A tyrosine, set on a strand among nonpolar helices and loops, marked the site on the Fe-S oxidoreductase from Actinomycetes against which a helical minibinder of 92 residues was designed. Every structure described here was computed, and every judgement of binding rested on a prediction for the interface rather than on a measurement.

The target sequence was: MRPLLALVLRANRATSALVGLLAARVARWDGATCTDVDGLRVCAGARGRSFARGGTCYGDTYVTGSSPAAVSPERLRHERVHQEQWRRFGLLFPLLYALAGADPLRNRFETAAGLEDGGYRRAGR

The starting binder sequence was: DLRYFHYLLLRISTRIFRRIVAAARRAGGATPRLRALERKLDLLEEFAEDMLAALRERRRNPGSPRARSELFEEFMKAGDVAAFARYLERRA

Modelled complex:
Amino acid sequence: MRPLLALVLRANRATSALVGLLAARVARWDGATCTDVDGLRVCAGARGRSFARGGTCYGDTYVTGSSPAAVSPERLRHERVHQEQWRRFGLLFPLLYALAGADPLRNRFETAAGLEDGGYRRAGR
Amino acid sequence: DLRYFHYLLLRISTRIFRRIVAAARRAGGATPRLRALERKLDLLEEFAEDMLAALRERRRNPGSPRARSELFEEFMKAGDVAAFARYLERRA
């Protein structure tokens, strides 16, 4: 029956919004400024070395530092796919991502978001 | 700290899935695959708890050798699966 699936997806979307609000609060504590870019909350300018690849998406919020490349249209397109993955899987997404593999070039969630848009170069290693 | 938030999310995700798997085991009986999955989830939850404890120690005592370990820094940079794989090697 489709009603149970619809309920689950609504819950996961609400959860992703909540996780995003919490992430934004933490990012602002770390010095970030948050703006909305086409439905993705982009919190840029967070201090420190918290991000191995320049930024991470938590629910509806993408948190990053000060690098211009980390907020390029290509990177934001990549991170919007991660936002949709969060909206689909909710709080299970961090686990599913972890189980999908340590090599981002082979992780299905990263390939679905677009490796080149995410800053991965397959041909020019 | 965003790293603390990160591992909180991982712990919550793992706990939810462990409960689902445990319910499936109770309802349908334990299979070797289900038991193996439960064991991996137990270790992943333990890993997330150890990382959270290390982050609390770093915050409270930033100069401690435990808080400044190169292995800890590598865990923080490597991503969950790579860090978890190294955690399993150390626990084996």

Each mutant was made from the template, meaning the best design up to that point, and was compared with it. All swaps were in the binder.

Computationally, the mutant carrying L to M at position 2 and V to N at position 81 bound more favorably than the starting template. In the first helix, M2 kept the leucine's contacts with target V26 and V63, reached A27 and Y58, and made a backbone hydrogen bond to D30. In the fourth helix, valine had rested against target G101 and A102, whereas asparagine lay against Y97 and A102 and hydrogen-bonded to the G101 backbone. Either the longer reach or the new amide could have helped, and both swaps were carried forward.

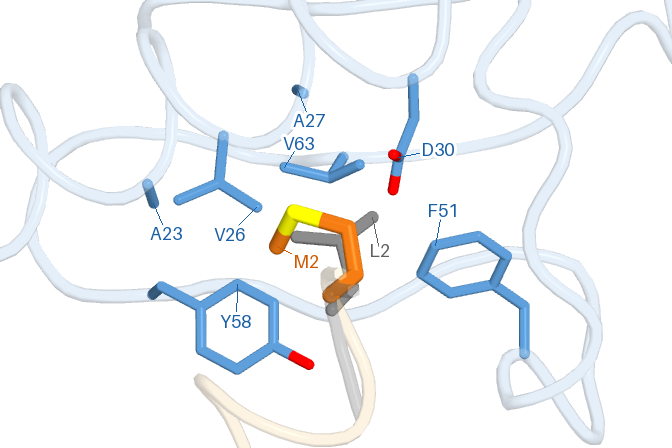
The swap of L to M at position 2 is shown with the old side chain gray, the new one orange, and target residues including V26, A27, Y58 and V63 blue. The close-ups each come from a single predicted structure, whose polar contacts are dashed; the text counts only contacts that most of the models share.

For the mutant with D to H at position 1, L to V at position 9 and L to P at position 10, predicted binding was far weaker than the template's. Binder L9 had touched target V19, Y58 and W86, and binder L10 had touched target P94, but the mutant could not be placed reliably. Proline probably disturbed the first helix, outweighing any benefit of removing the binder's negative charge near target D30.

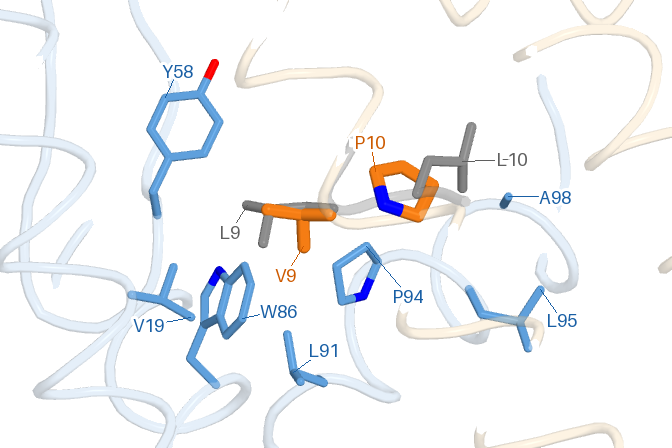
The swaps of L to V at position 9 and L to P at position 10 are shown with target V19, Y58, W86 and P94.

The binder bearing R to K at position 18, D to P at position 80 and A to E at position 85 was predicted to engage the target more tightly than the template did. The aspartate had lacked a lasting partner, while the proline ring settled against target F51, a plausible nonpolar match at the start of a helix, where proline is well tolerated. Position 18 stayed out of the interface, position 85 remained against target A102, and binder N81 gained a hydrogen bond to the backbone of target Y97. All three swaps entered the template, with their separate contributions unresolved.

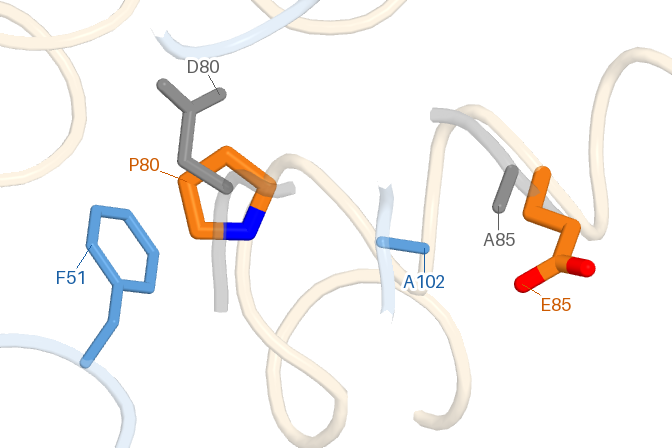
The swaps of A to E at position 85 and D to P at position 80 are shown with target F51 and A102.

The mutant with G to S at position 79 was kept, as its modelled binding was better. The glycine had grazed target F51, and the serine made no persistent contact. Elsewhere, however, binder T14 met target L95, and binder L44 and N81 met target A98. Replacing a flexible glycine may have steadied this loop and seated the helices better.

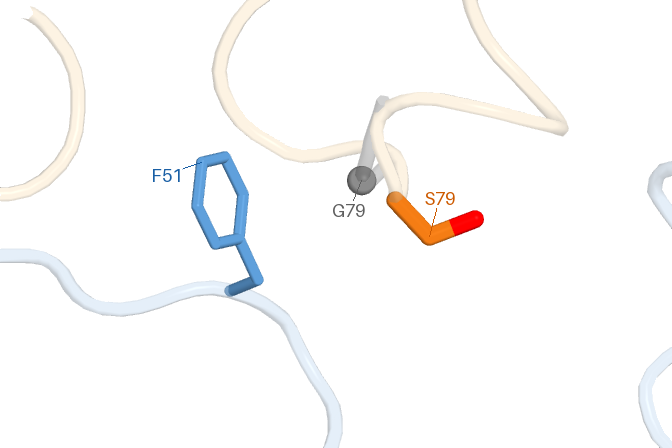
The swap of G to S at position 79 is shown with target F51.

Computationally, the binder carrying F to M at position 72, K to R at position 77 and A to E at position 82 bound comparably to the template. None of these positions did more than brush the target before or after, and the swaps were not retained.

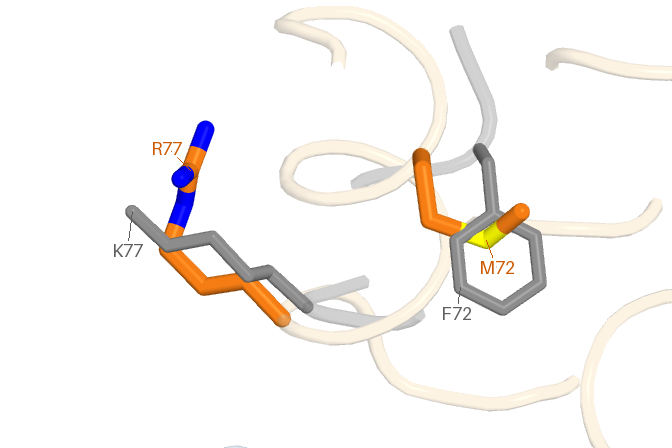
The swaps of K to R at position 77 and F to M at position 72 are shown, with no target residue near enough to draw.

With L to F at positions 41 and 44 and N to F at position 81, predicted binding was weaker than the template's. Binder F41 added target L99 to its contact with L95, and position 44 shifted from target A98 to L95. Binder F81 covered the same residues as the asparagine but could not hydrogen-bond to the backbone of target Y97 and G101, a loss that the added nonpolar bulk apparently did not repay.

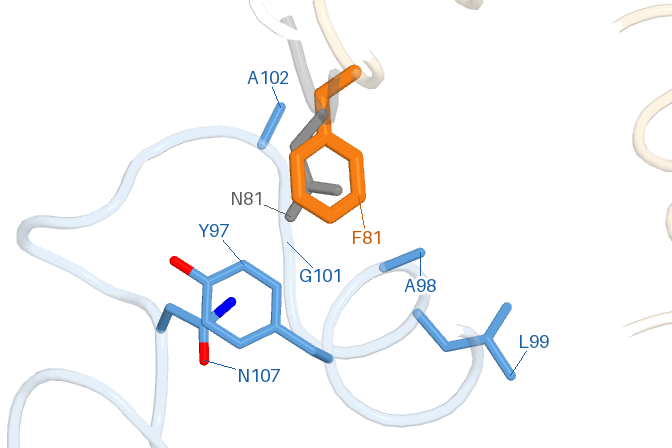
The swap of N to F at position 81 is shown with target Y97, A98, G101 and A102.

The binder bearing M to L at position 2, F to L at position 72 and N to V at position 81 was expected to hold the target less tightly than the template did. Position 72 remained away from the interface. Leucine at position 2 gave up target A27 and Y58, and valine at position 81 lost the hydrogen bonds to the target backbone. Restoring these starting residues thus mirrored the earlier gain, again without separating their effects.

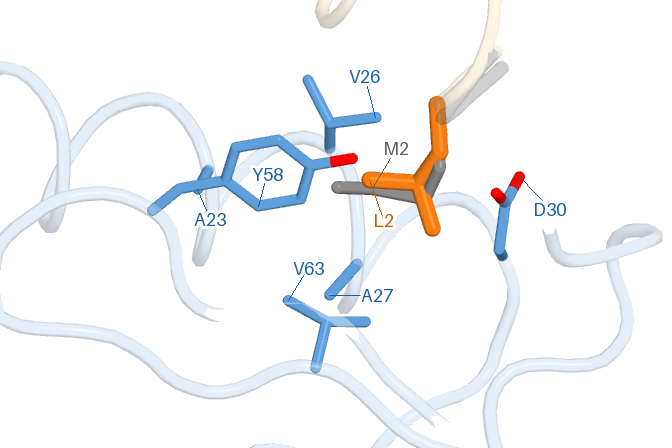
The swap of M to L at position 2 is shown with target V26, A27, Y58 and V63.

The mutant with R to Y at position 3, L to W at position 41 and A to W at position 78 was dropped, its modelled binding being far worse. The tyrosine removed a like charge beside target R49 and bonded to the S50 backbone, but lost the arginine's contact with target F51. Binder W41 only skimmed target L95, against which leucine had packed, and binder W78 scarcely reached target R53. The large rings may have fitted poorly, as binder S13 and N81 also lost some packing.

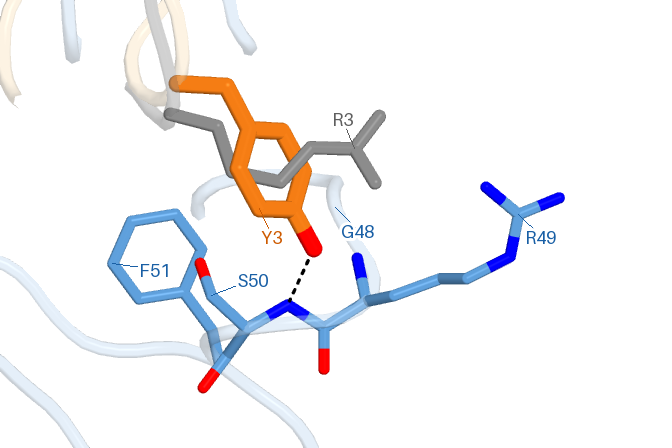
The swap of R to Y at position 3 is shown with target R49, S50 and F51.

Computationally, the binder carrying F to M at position 5, H to I at position 6 and Y to F at position 7 bound far less favorably than the template. Position 5 lost target V26, positions 6 and 7 lost target F51, and isoleucine could not reproduce the histidine's hydrogen bond to target Y58. This patch seemed to suit ring-shaped side chains together with a polar partner for its tyrosine.

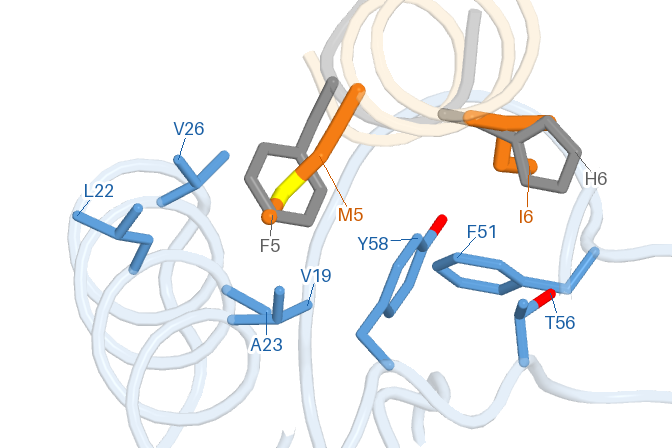
The swaps of F to M at position 5 and H to I at position 6 are shown with target L22, A23, V26, F51 and Y58.

For A to L at position 78, predicted binding was on par with the template's. The alanine had only grazed target F51, and the larger leucine found no stable partner, so the template stood.

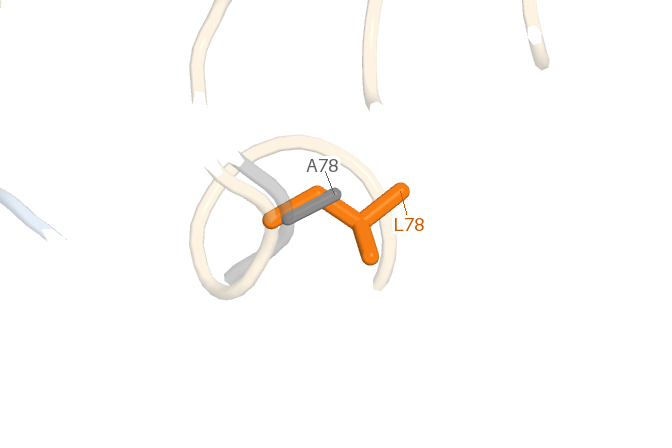
The swap of A to L at position 78 is shown, with no target residue near enough to draw.

The binder bearing S to W at position 13 was predicted to engage the target far less tightly than the template did. The serine had nestled against target P94 and L95 and hydrogen-bonded to the backbone of L91, L92 and L95. Tryptophan added packing against target V19 and L91 but lost those bonds, while binder L9 parted from target Y58 and W86, and binder L10 from target P94. This single swap suggested that a small hydroxyl side chain let the helix approach closely, whereas a bulky ring displaced it.

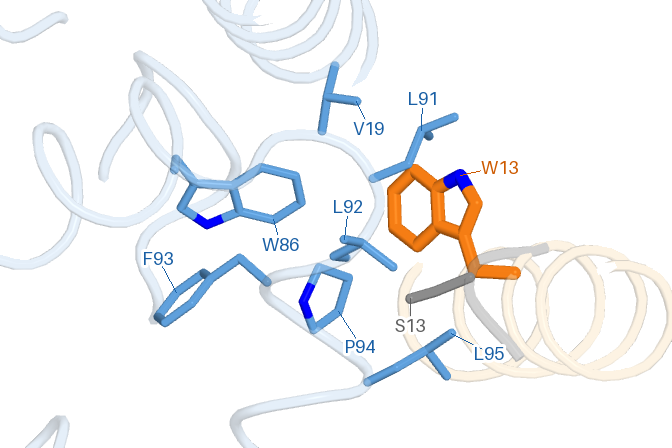
The swap of S to W at position 13 is shown with target V19, L91, L92, P94 and L95.

The mutant with L to V at position 9, T to Y at position 14 and K to Y at position 77 was discarded for far worse modelled binding. The shorter valine kept target W86 and gained P94, but no longer reached V19 or Y58. Binder Y14 stayed on target L95, binder Y77 met target R49, and binder S13 lost its bond to target L92. Shortening position 9 was a plausible cause, although it was never tested alone.

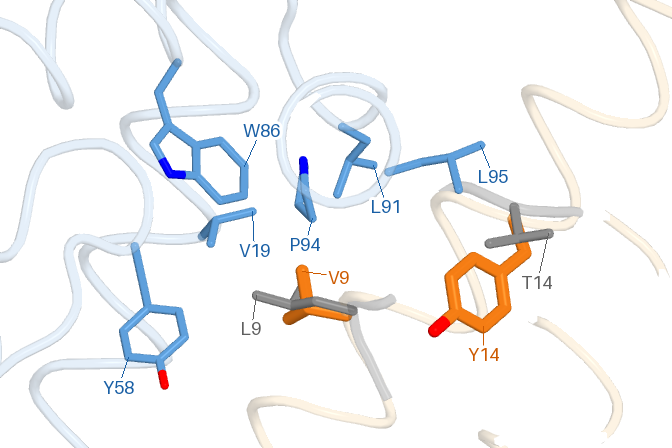
The swaps of L to V at position 9 and T to Y at position 14 are shown with target V19, Y58, W86, P94 and L95.

Computationally, the binder carrying S to W at position 13, A to V at position 78 and N to V at position 81 bound far less favorably than the template. The tryptophan retained a bond to the backbone of target L91, but binder L9 lost target V19, Y58 and W86. Position 81 forfeited its hydrogen bonds, and position 78 remained marginal. Given its effect alone, the tryptophan probably explained much of the decline.

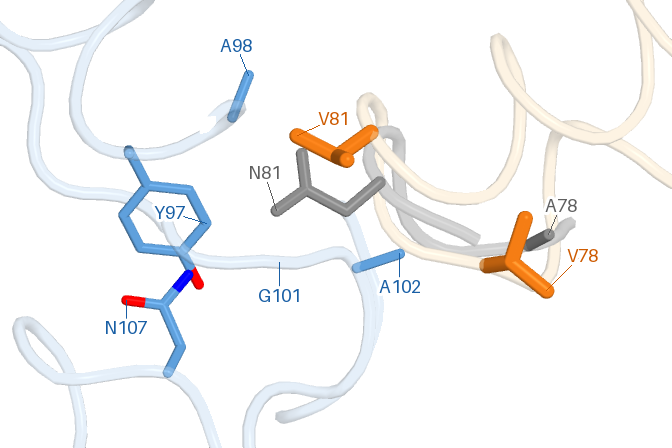
The swaps of N to V at position 81 and A to V at position 78 are shown with target Y97, A98, G101 and A102.

With M to L at position 2, P to D at position 80 and N to V at position 81, predicted binding was far weaker than the template's. Leucine lost target A27, aspartate hardly touched target F51, and valine again lacked the bonds to the target backbone. The drop exceeded that of the earlier mutant reverting positions 2 and 81, which pointed to a contribution from binder P80, though that mutant also differed at position 72.

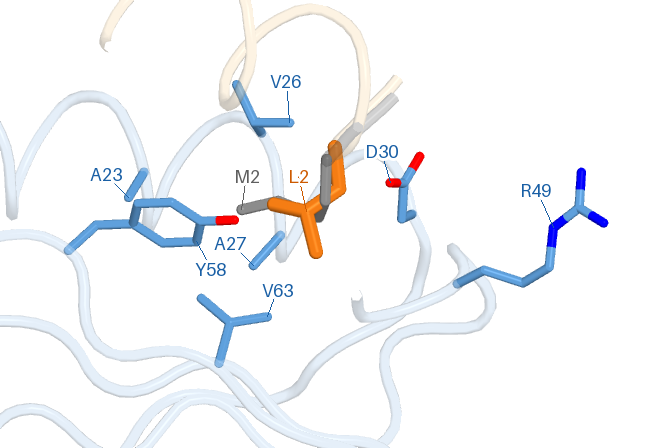
The swap of M to L at position 2 is shown with target V26, A27, D30, Y58 and V63.

The binder bearing K to R at position 77 was expected to engage the target about as tightly as the template did. The swap preserved the positive charge and traded a glancing contact with target A52 for one with F51. It was not adopted.

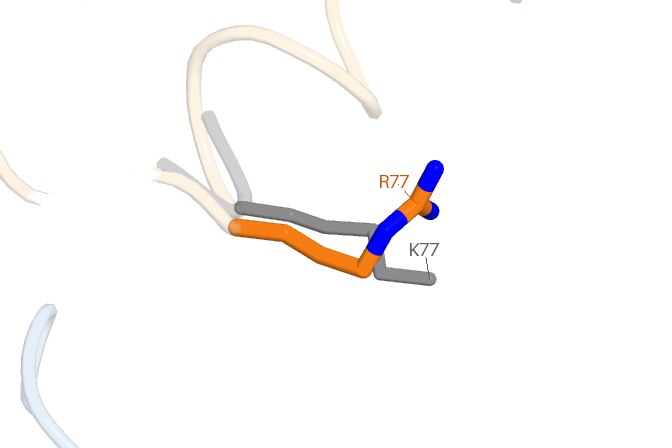
The swap of K to R at position 77 is shown, with no target residue near enough to draw.

The mutant with M to Y at position 2 and E to N at position 85 was set aside, as its modelled binding was worse. The tyrosine left the methionine's patch of target V26, A27, Y58 and V63 for the loop from R49 to F51, bonding to the backbone of R49 and S50. Position 85 stayed against target A102. The vacated nonpolar patch offered a likely explanation, although the lost charge at position 85 could also have mattered.

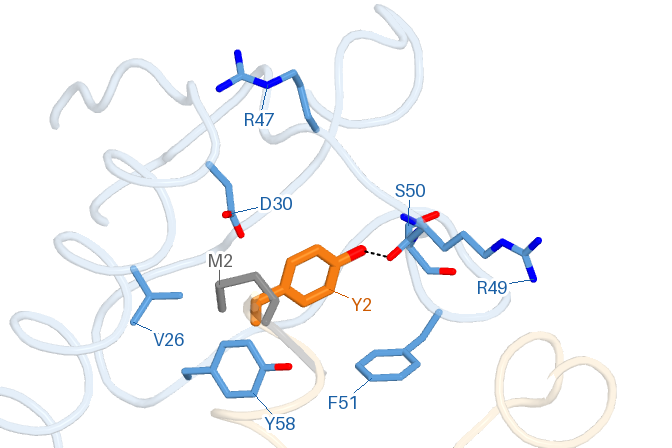
The swap of M to Y at position 2 is shown with target V26, R49, S50, F51 and Y58.

Computationally, the binder carrying F to A at position 17, L to A at position 44 and A to E at position 82 bound more favorably than the template, and all three swaps were kept. Binder F17 had rested on target L92 and L95, and binder L44 on target A98, whereas both alanines merely brushed the surface. Position 82 still grazed target A102. Binder I12 gained target L91, while binder T14 lost target L95. These contacts did not readily explain the improvement.

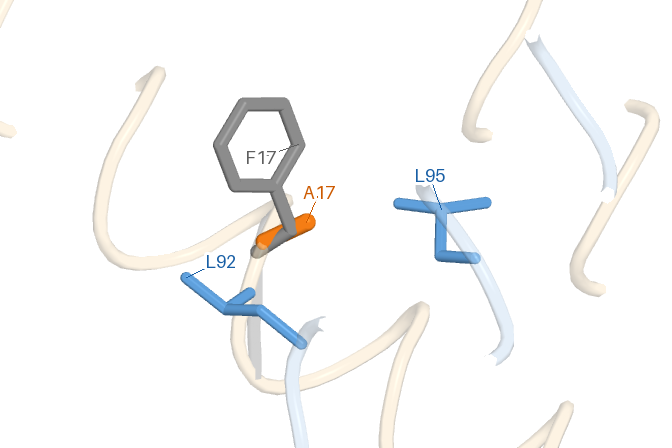
The swap of F to A at position 17 is shown with target L92 and L95.

That mutant was the best design overall, with a confidently modelled interface and far better predicted binding than the start. It differed from the starting binder by M2, A17, K18, A44, S79, P80, N81, E82 and E85.

Its sequence was: DMRYFHYLLLRISTRIAKRIVAAARRAGGATPRLRALERKLDLAEEFAEDMLAALRERRRNPGSPRARSELFEEFMKASPNEAFERYLERRA

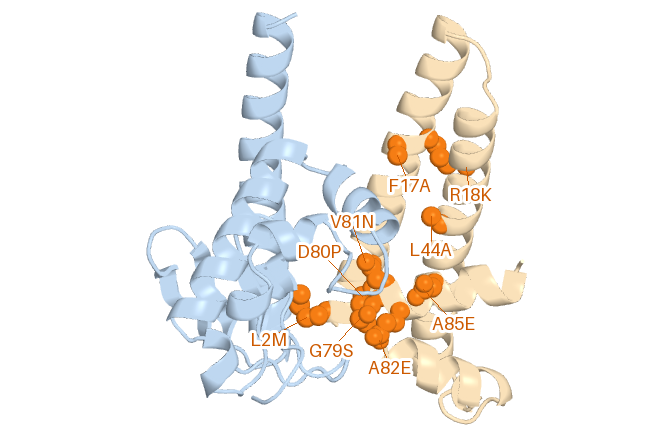
The whole final complex is shown with the target pale blue, the binder pale orange, and the side chains that differ from the start as orange spheres.

Taken together, the predictions favored a first helix that combined nonpolar packing with well-placed hydrogen bonds. This meant a long, flexible methionine at position 2 against target V26, A27 and V63, phenylalanine at position 5 and leucine at position 9 around target Y58, and histidine at position 6 bonded to that tyrosine. At position 13 they favored a small serine able to reach the backbone of target L91, L92 and L95, with binder I12, I16, I20 and L41 covering those leucines. In the fourth helix they favored proline at position 80 against target F51 and asparagine at position 81 bonded to the backbone of target Y97 and G101, preceded by serine rather than glycine at position 79.

The predictions tolerated alanine at positions 17 and 44 and were indifferent to modest changes at positions 77 and 78. They disfavored tryptophan at position 13 and, on the less certain evidence of combined swaps, proline within the first helix, valine at position 9, aromatic bulk at position 41, leucine or tyrosine at position 2, and nonpolar replacements for the hydrogen-bonding residues at positions 6 and 81.